Engineer: A phenylalanine on one of the target's helices sits amid the site, with a proline-rich loop nearby. The target is xenovulene A biosynthesis cluster protein asL2, from Sordariomycetes, or possibly one domain of it.

Target sequence: MAAPSLESNWLVQIPNQSGSHVAQARKDSFAEHMSYNKTHIEAGRMVLAGPLVEALPQDGQPPVITGSIMVWKATAGEREMLDKWLSDNPFATSGVWDLTKMECTPFLCGVRKGL

Starting minibinder: DELLALYREFRRELRRLAREFPGRDSRAMFAFLLDVAESALRNRSVSERRRRRRIRALIEFLEEFRRRGRDGSPYPYAYFA

Folding the sequences together gives this model.
Amino acid sequence: MAAPSLESNWLVQIPNQSGSHVAQARKDSFAEHMSYNKTHIEAGRMVLAGPLVEALPQDGQPPVITGSIMVWKATAGEREMLDKWLSDNPFATSGVWDLTKMECTPFLCGVRKGL
Amino acid sequence: DELLALYREFRRELRRLAREFPGRDSRAMFAFLLDVAESALRNRSVSERRRRRRIRALIEFLEEFRRRGRDGSPYPYAYFA
Repeated sequence: MAAPSLESNWLVQIPNQSGSHVAQARKDSFAEHMSYNKTHIEAGRMVLAGPLVEALPQDGQPPVITGSIMVWKATAGEREMLDKWLSDNPFATSGVWDLTKMECTPFLCGVRKGL
Repeated sequence: DELLALYREFRRELRRLAREFPGRDSRAMFAFLLDVAESALRNRSVSERRRRRRIRALIEFLEEFRRRGRDGSPYPYAYFA
């Protein structure tokens, strides 16, 4: 990627809530979470996403999921909209995410290769 | 009943994918998705219409996974965020 074509992005990291309820809440809201994210992915707003994990899994072991990480395109005036979209996410409304611990970091993306 | 029919469709697709993608990483993902589908089937505190929509979303994910796997693409894990 050539400078100055760097893409303005938000890196969003949201830990899950603490508590025994989270695993079940995540299960119960997962399908709606997928559908919600699909809307933003297809609109080109969310450009990278996946779960945060305690450690990278080895030999097919299921990961211990601790939160979510996403990259969103940034345009002028969109931080307030991003906050709204994150708050509307089924993981937010169902008690999976702890939005009080969210980190939202601006960065300039120079390379993003598809999977 | 329509909910049970969707669940059976999901199970058929899941078994098909398990044969096509037998690796350990795929098995863990399929086990999680099965748990999600069974929770949707049995969770009487949620309307049947909403439970059907949840299972349809899982079927759509399996279709996307299968399509991408045939093309040599990685999983659509972006939905897991």

Analyst: That phenylalanine is target F30. All structures and binding outcomes here are computed, not measured.

Engineer: The first round makes A28S and F32Y in binder helix 2, where A28 touches target P62 and F32 touches target F30. Is this variant a weaker or stronger partner?

Analyst: Stronger, by prediction, so it becomes the running best. S28 hydrogen-bonds to the backbone of target Q58 and Q61. Y32 keeps target F30, reaches I65 and hydrogen-bonds to R26. Either new hydroxyl could be responsible.

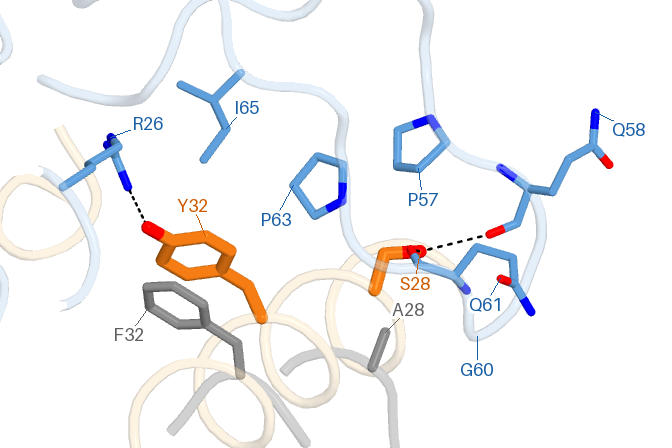
Binder F32Y and A28S near target R26, Q58, Q61 and I65, with old side chains gray, new ones orange and target residues blue. Here and below, any dashes link polar atoms that lie close in one sampled model; some don't hold up in repeat predictions, and the text doesn't count them.

Engineer: How would Y32L and F61L change the interaction? Binder Y32 has those contacts, and F61 rests on target M34.

Analyst: They are predicted to weaken it greatly. L61 still meets target M34, but L32 retains only I65, suggesting that the tyrosine's ring and hydroxyl are missed.

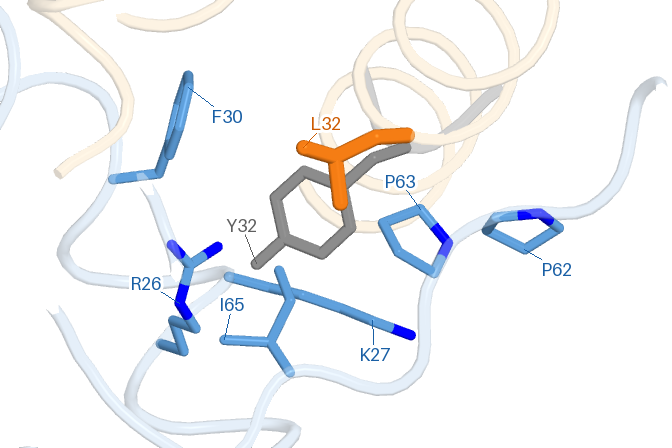
Binder Y32L near target R26, F30 and I65.

Engineer: Do M29I, L33V, D35E and Y77W undermine the running best? Binder M29 has no steady contact, L33 meets target F30, D35 grazes target K27 and P62, and Y77 touches target L115.

Analyst: No, they are predicted to build on it, and all carry forward. E35 forms a salt bridge with target K27, and W77 lies against target P51 and P63, while I29 and V33 make no steady contact. Longer reach and a broader ring plausibly help, though neither is isolated.

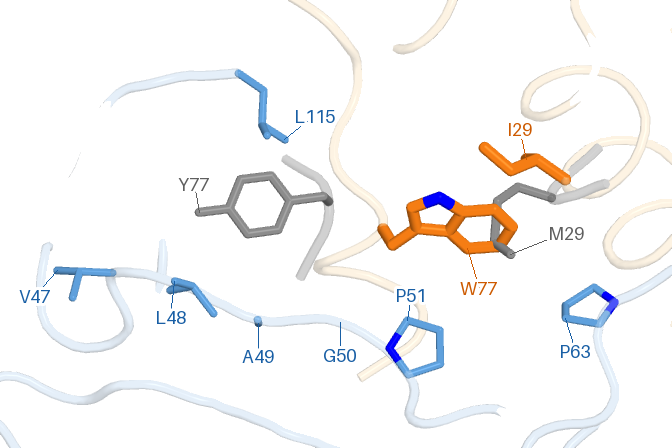
Binder Y77W and M29I, with target P51, P63 and L115.

Engineer: Next come A31D, N43E, R54I and A57L. Binder A31 touches target P62, N43 and R54 hydrogen-bond to target D28, R54 also pairs with target E32, and A57 skims target A31 and M34. Weaker or stronger?

Analyst: Apparently neither, in the model, so the running best stays. D31 loses contact and E43 shifts to target Q24. I54 and L57 both cover target A31, perhaps offsetting the lost polar bonds.

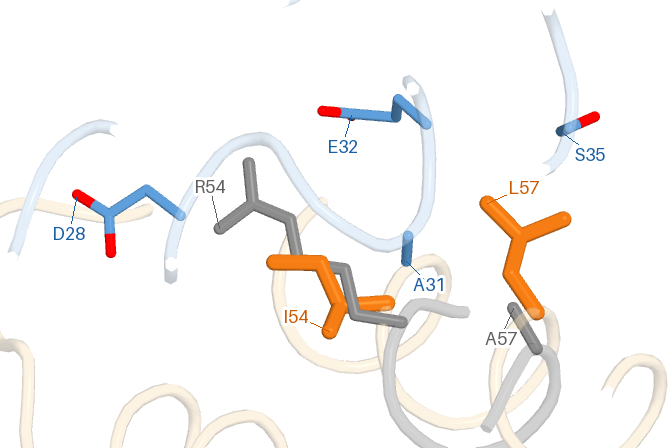
Binder R54I and A57L near target D28, A31, E32 and S35.

Engineer: What would S39A and F80P do? Binder S39 hydrogen-bonds to target Q24 and D28. F80 lies against target F30 and P51, its backbone bonding to R26.

Analyst: They would weaken the predicted interaction. A39 only rests on target K27, P80 moves to target H33 and M34, and binder W77 and Y79 lose packing. Proline may distort this last helix.

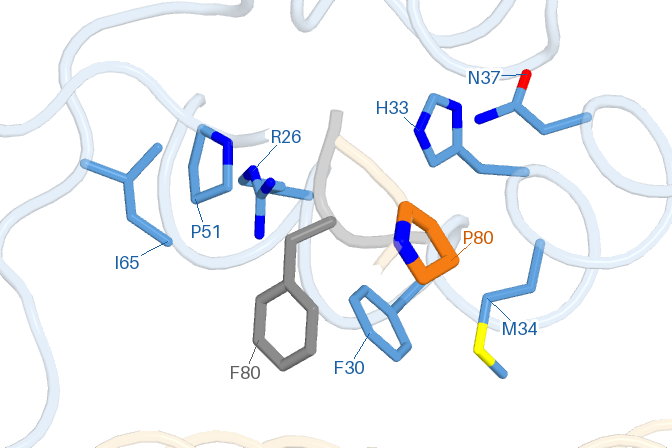
Binder F80P near target F30, H33, M34 and P51.

Engineer: Do R24Y, V36W, P74Y and A78R undermine the running best? Binder R24 and P74 brush target D59 and L115 respectively, V36 sits on target K27 and F30, and A78's backbone bonds to target N37.

Analyst: Yes, severely, by prediction. No reliable bound arrangement emerges, so contacts cannot explain it. Crowding at 36 or 78 is one possibility.

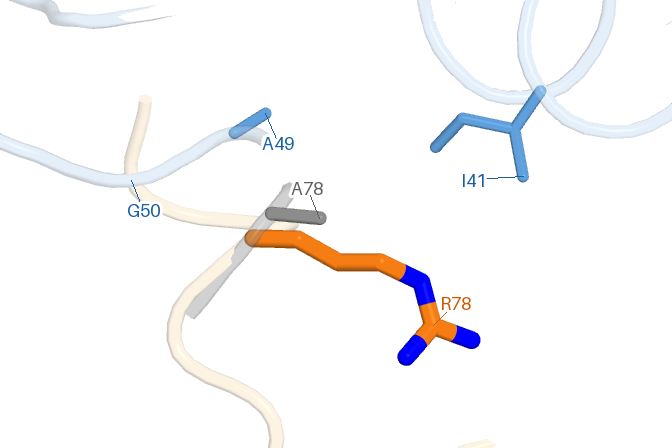
Binder A78R near target I41, A49 and G50.

Engineer: Is Y75G with F80P a weaker or stronger partner? Binder Y75 has no steady contact, and F80 sits on target F30 and P51.

Analyst: Weaker, the prediction suggests. G75 makes no contact, P80 again moves to target H33 and M34, and binder W77 leaves the target prolines. The repeated pattern implicates F80P.

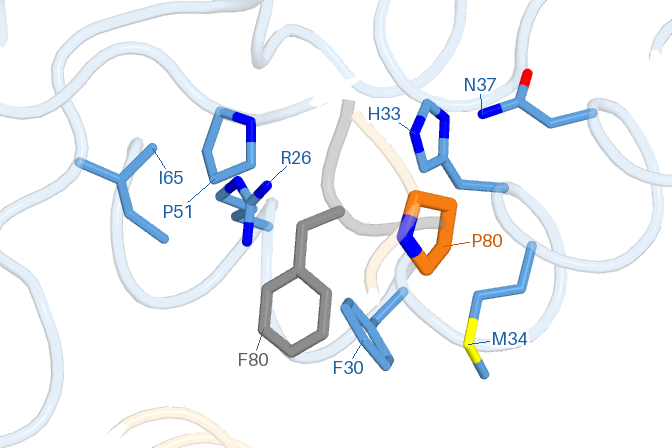
Binder F80P near target R26, F30, H33 and M34.

Engineer: How would S39A with Y75G change things? Binder S39 bonds to target Q24 and D28, while Y75 holds nothing steadily.

Analyst: They would strengthen predicted binding, giving a new running best. A39 and G75 hardly meet the target, though binder P74 gains target I41. Glycine may let that loop settle, but the contacts explain little. Both earlier setbacks with these substitutions now point to F80P.

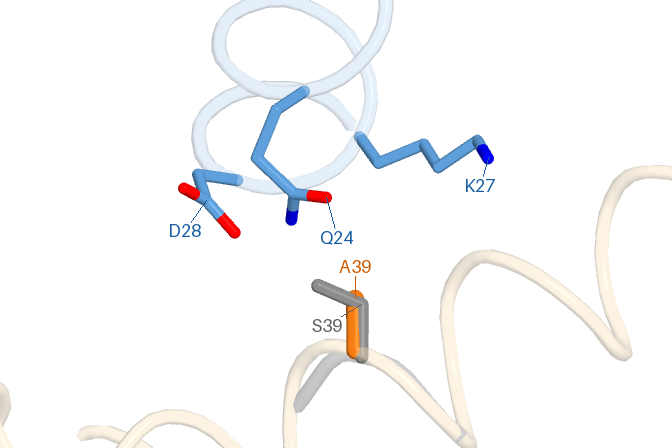
Binder S39A near target Q24, K27 and D28.

Engineer: Do R54H and W77I undermine that design? Binder R54 engages target D28, A31 and E32, and W77 covers target P51 and P63.

Analyst: Yes, heavily, in the prediction. H54 bonds to target A31's backbone but lacks the salt bridge, and I77 loses steady contact. Since an earlier variant tolerated losing R54, I suspect the missing tryptophan, without ruling out histidine.

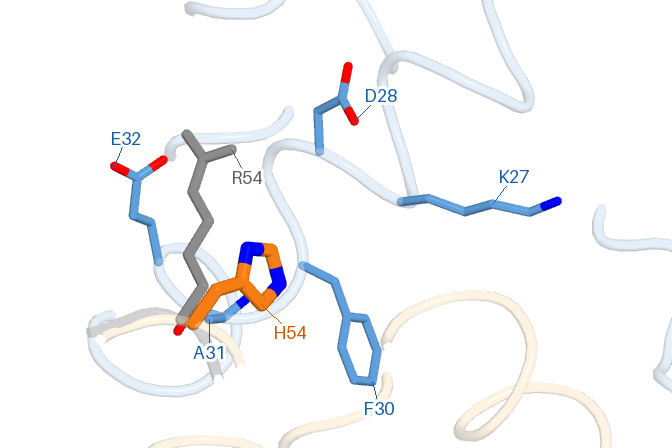
Binder R54H near target D28, A31 and E32.

Engineer: Now take S28T and N43K. Binder S28 touches target P57 and bonds to Q61's backbone, while N43 bonds to target D28. Weaker or stronger?

Analyst: Weaker, as modelled, although K43 gains a salt bridge with target D28. T28 loses the backbone bond, and binder Y32 leaves target P62 and P63. Threonine's extra methyl may displace that loop.

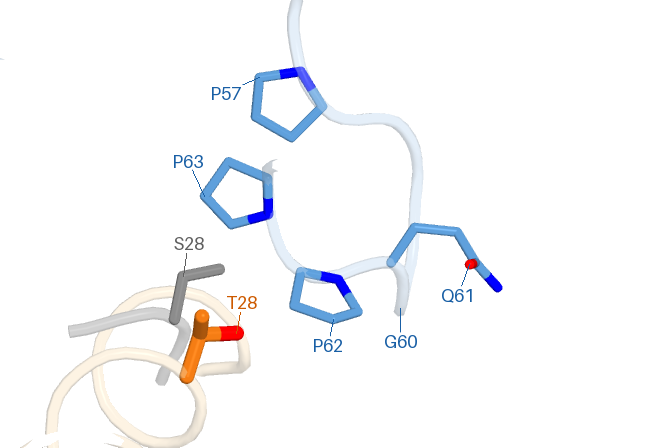
Binder S28T near target P57, Q61 and P62.

Engineer: How would A57D and F80V alter the interaction? Binder A57 grazes target A31 and M34, and F80 contacts target R26, F30 and P51.

Analyst: A large weakening is predicted. V80 keeps those partners, and D57 meets target A31. Valine may fill the space poorly, or aspartate may be costly beside a nonpolar surface.

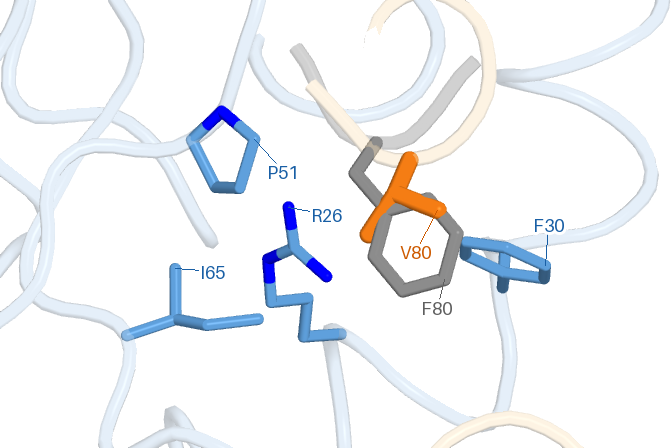
Binder F80V near target R26, F30 and P51.

Engineer: Do V36P and A81S undermine the running best? Binder V36 touches target K27 and F30. Terminal A81 lies on target A49 and G50, its backbone bonding to H33 and S68.

Analyst: Yes, the predicted loss is large. S81 adds a bond to target N37, but P36 and binder E35 both lose target K27. Proline probably disrupts helix 2.

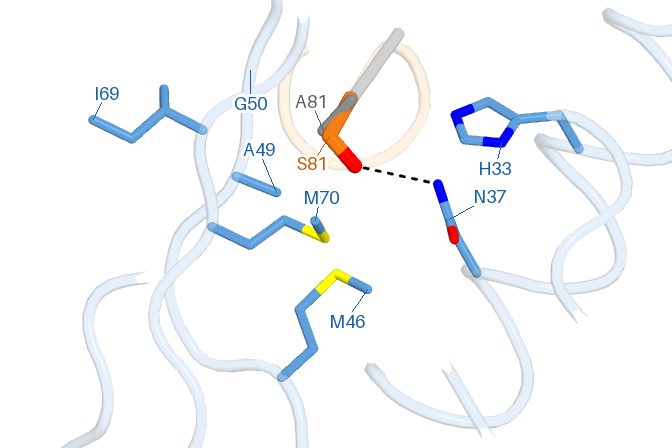
Binder A81S near target H33, N37, A49 and G50.

Engineer: Is Y79Q with F80Q weaker or stronger? Binder Y79 spans target M34, K38 and I41, and F80 covers target F30 and P51.

Analyst: Much weaker, by prediction. Q79 keeps only target M34, and Q80 scarcely makes contact. Polar amides seem poor replacements for rings on this largely nonpolar patch.

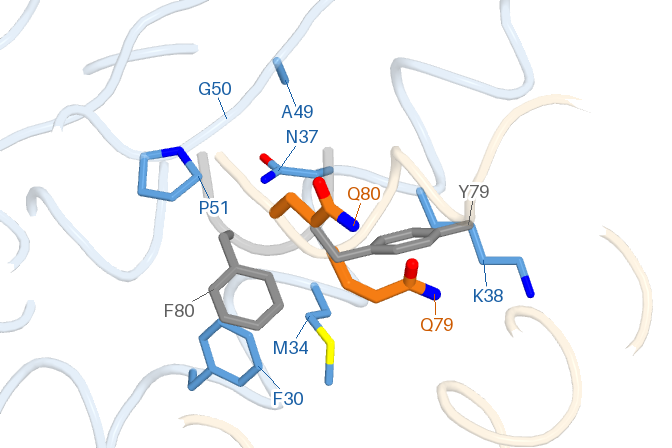
Binder F80Q and Y79Q near target F30, M34, K38 and P51.

Engineer: What would A57F, L58V, Y79W and F80Y do? Binder A57 skims target A31 and M34, L58 and F80 touch target F30, and Y79 spans target M34, K38 and I41.

Analyst: They would sharply weaken modelled binding. F57 gains packing and Y80 keeps its partners, but V58 loses contact and W79 loses target I41. Aromatic character alone seems insufficient, though blame cannot be assigned.

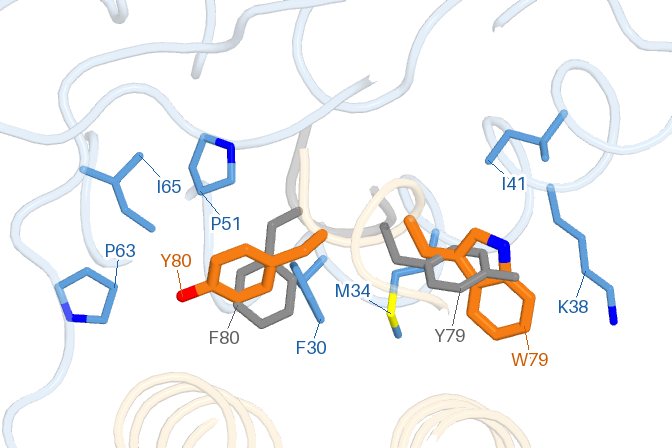
Binder F80Y and Y79W near target F30, M34, K38 and I41.

Engineer: Do R27Y, E35K, V36A and R54H undermine the running best? Binder R27 brushes target D59 and G60, E35 and V36 meet target K27, and R54 pairs with target E32.

Analyst: Yes, greatly, the model suggests. Y27 and K35 make only glancing contact, A36 none, and H54 shifts to target K27. Charge reversal at 35 and lost packing at 36 are plausible causes.

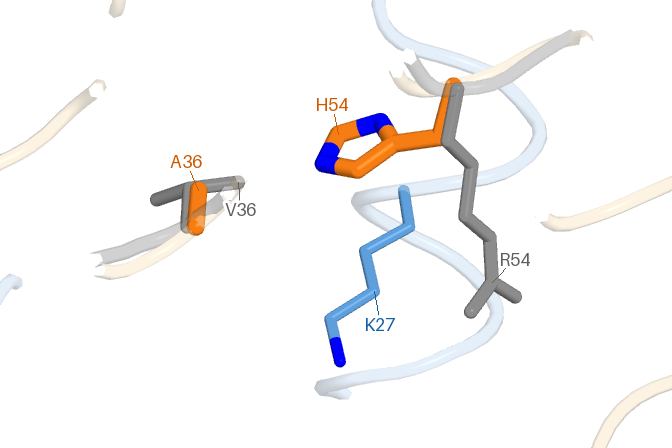
Binder R54H and V36A with target K27, the old binder laid onto the new pose.

Engineer: Is P74L with W77Y a weaker or stronger partner? Binder P74 rests on target I41, and W77 on target P51 and P63.

Analyst: Far weaker, it appears from the prediction. L74 only grazes target I41, and Y77 no longer reaches target P63. Tryptophan's larger ring probably bridges the prolines better.

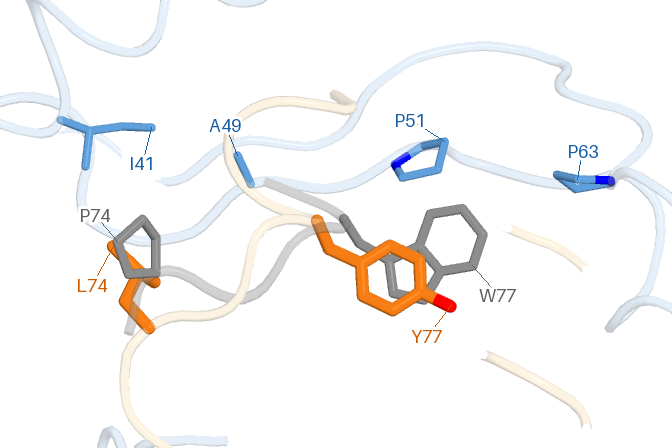
Binder W77Y and P74L near target I41, P51 and P63.

Engineer: How would Y79W with F80P change things? Binder Y79 lies along target M34, K38 and I41, and F80 against target F30 and P51.

Analyst: They would weaken predicted binding markedly. W79 moves to target P51 and P80 to target H33, suggesting that the binder's tail has slipped out of place.

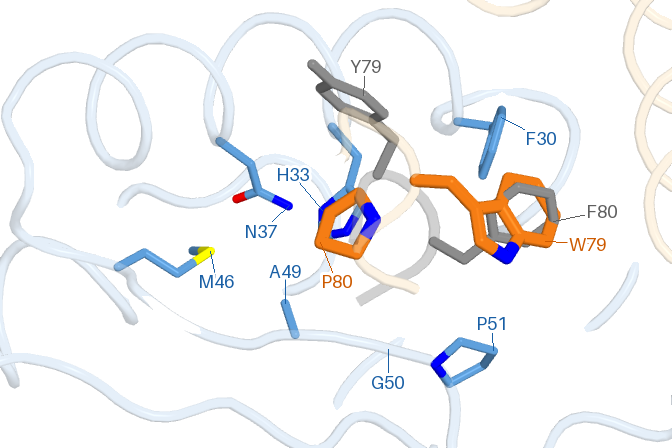
Binder F80P and Y79W near target F30, H33 and P51.

Engineer: Do A31S, A57L, E64R and P74V undermine the running best? Binder A31 touches target P62, A57 skims target A31, E64 pairs with target K38, and P74 meets target I41.

Analyst: No, they are predicted to keep pace, and are not carried forward. S31 bonds to target G60's backbone, L57 adds packing and V74 keeps target I41. These may offset the salt bridge that R64 loses.

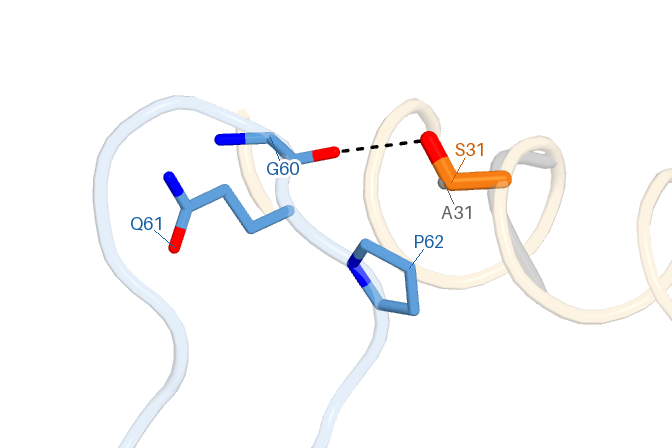
Binder A31S near target G60, Q61 and P62.

Engineer: Which design is best overall?

Analyst: The one carrying A28S, M29I, F32Y, L33V, D35E, S39A, Y75G and Y77W. It has a confidently modelled interface and is predicted to bind far better than the start.

Final sequence: DELLALYREFRRELRRLAREFPGRDSRSIFAYVLEVAEAALRNRSVSERRRRRRIRALIEFLEEFRRRGRDGSPGPWAYFA

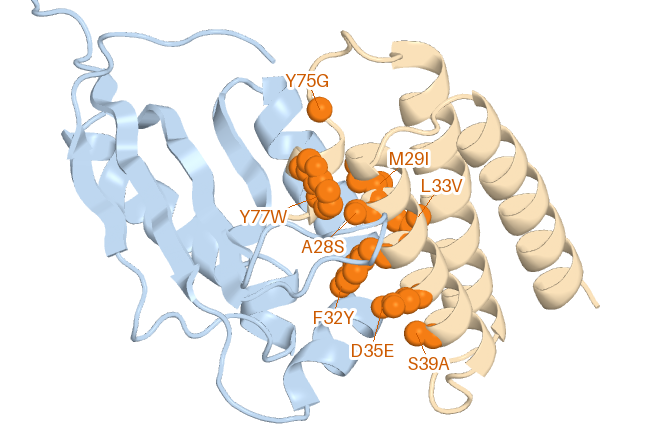
The final complex, with the target pale blue, the binder pale orange and side chains that differ from the start as orange spheres.

Engineer: So what does this target want from a binder?

Analyst: The predictions favor nonpolar packing around target F30, P51 and P63, edged with polar bonds. On binder helix 2, that means serine at 28 for the target loop's backbone, tyrosine at 32 for target R26 and F30, and glutamate at 35 and valine at 36 for target K27. In the binder's tail, they favor tryptophan at 77 across the target prolines, tyrosine at 79 along target M34, K38 and I41, and phenylalanine at 80 against target F30 and P51.

Binder positions 31, 54, 57, 64 and 74 tolerate some changes. The predictions disfavor proline at 80 most clearly, and probably also proline at 36, lysine at 35 and smaller replacements for the key rings. Substitutions always come in groups here, so these individual preferences remain inferences.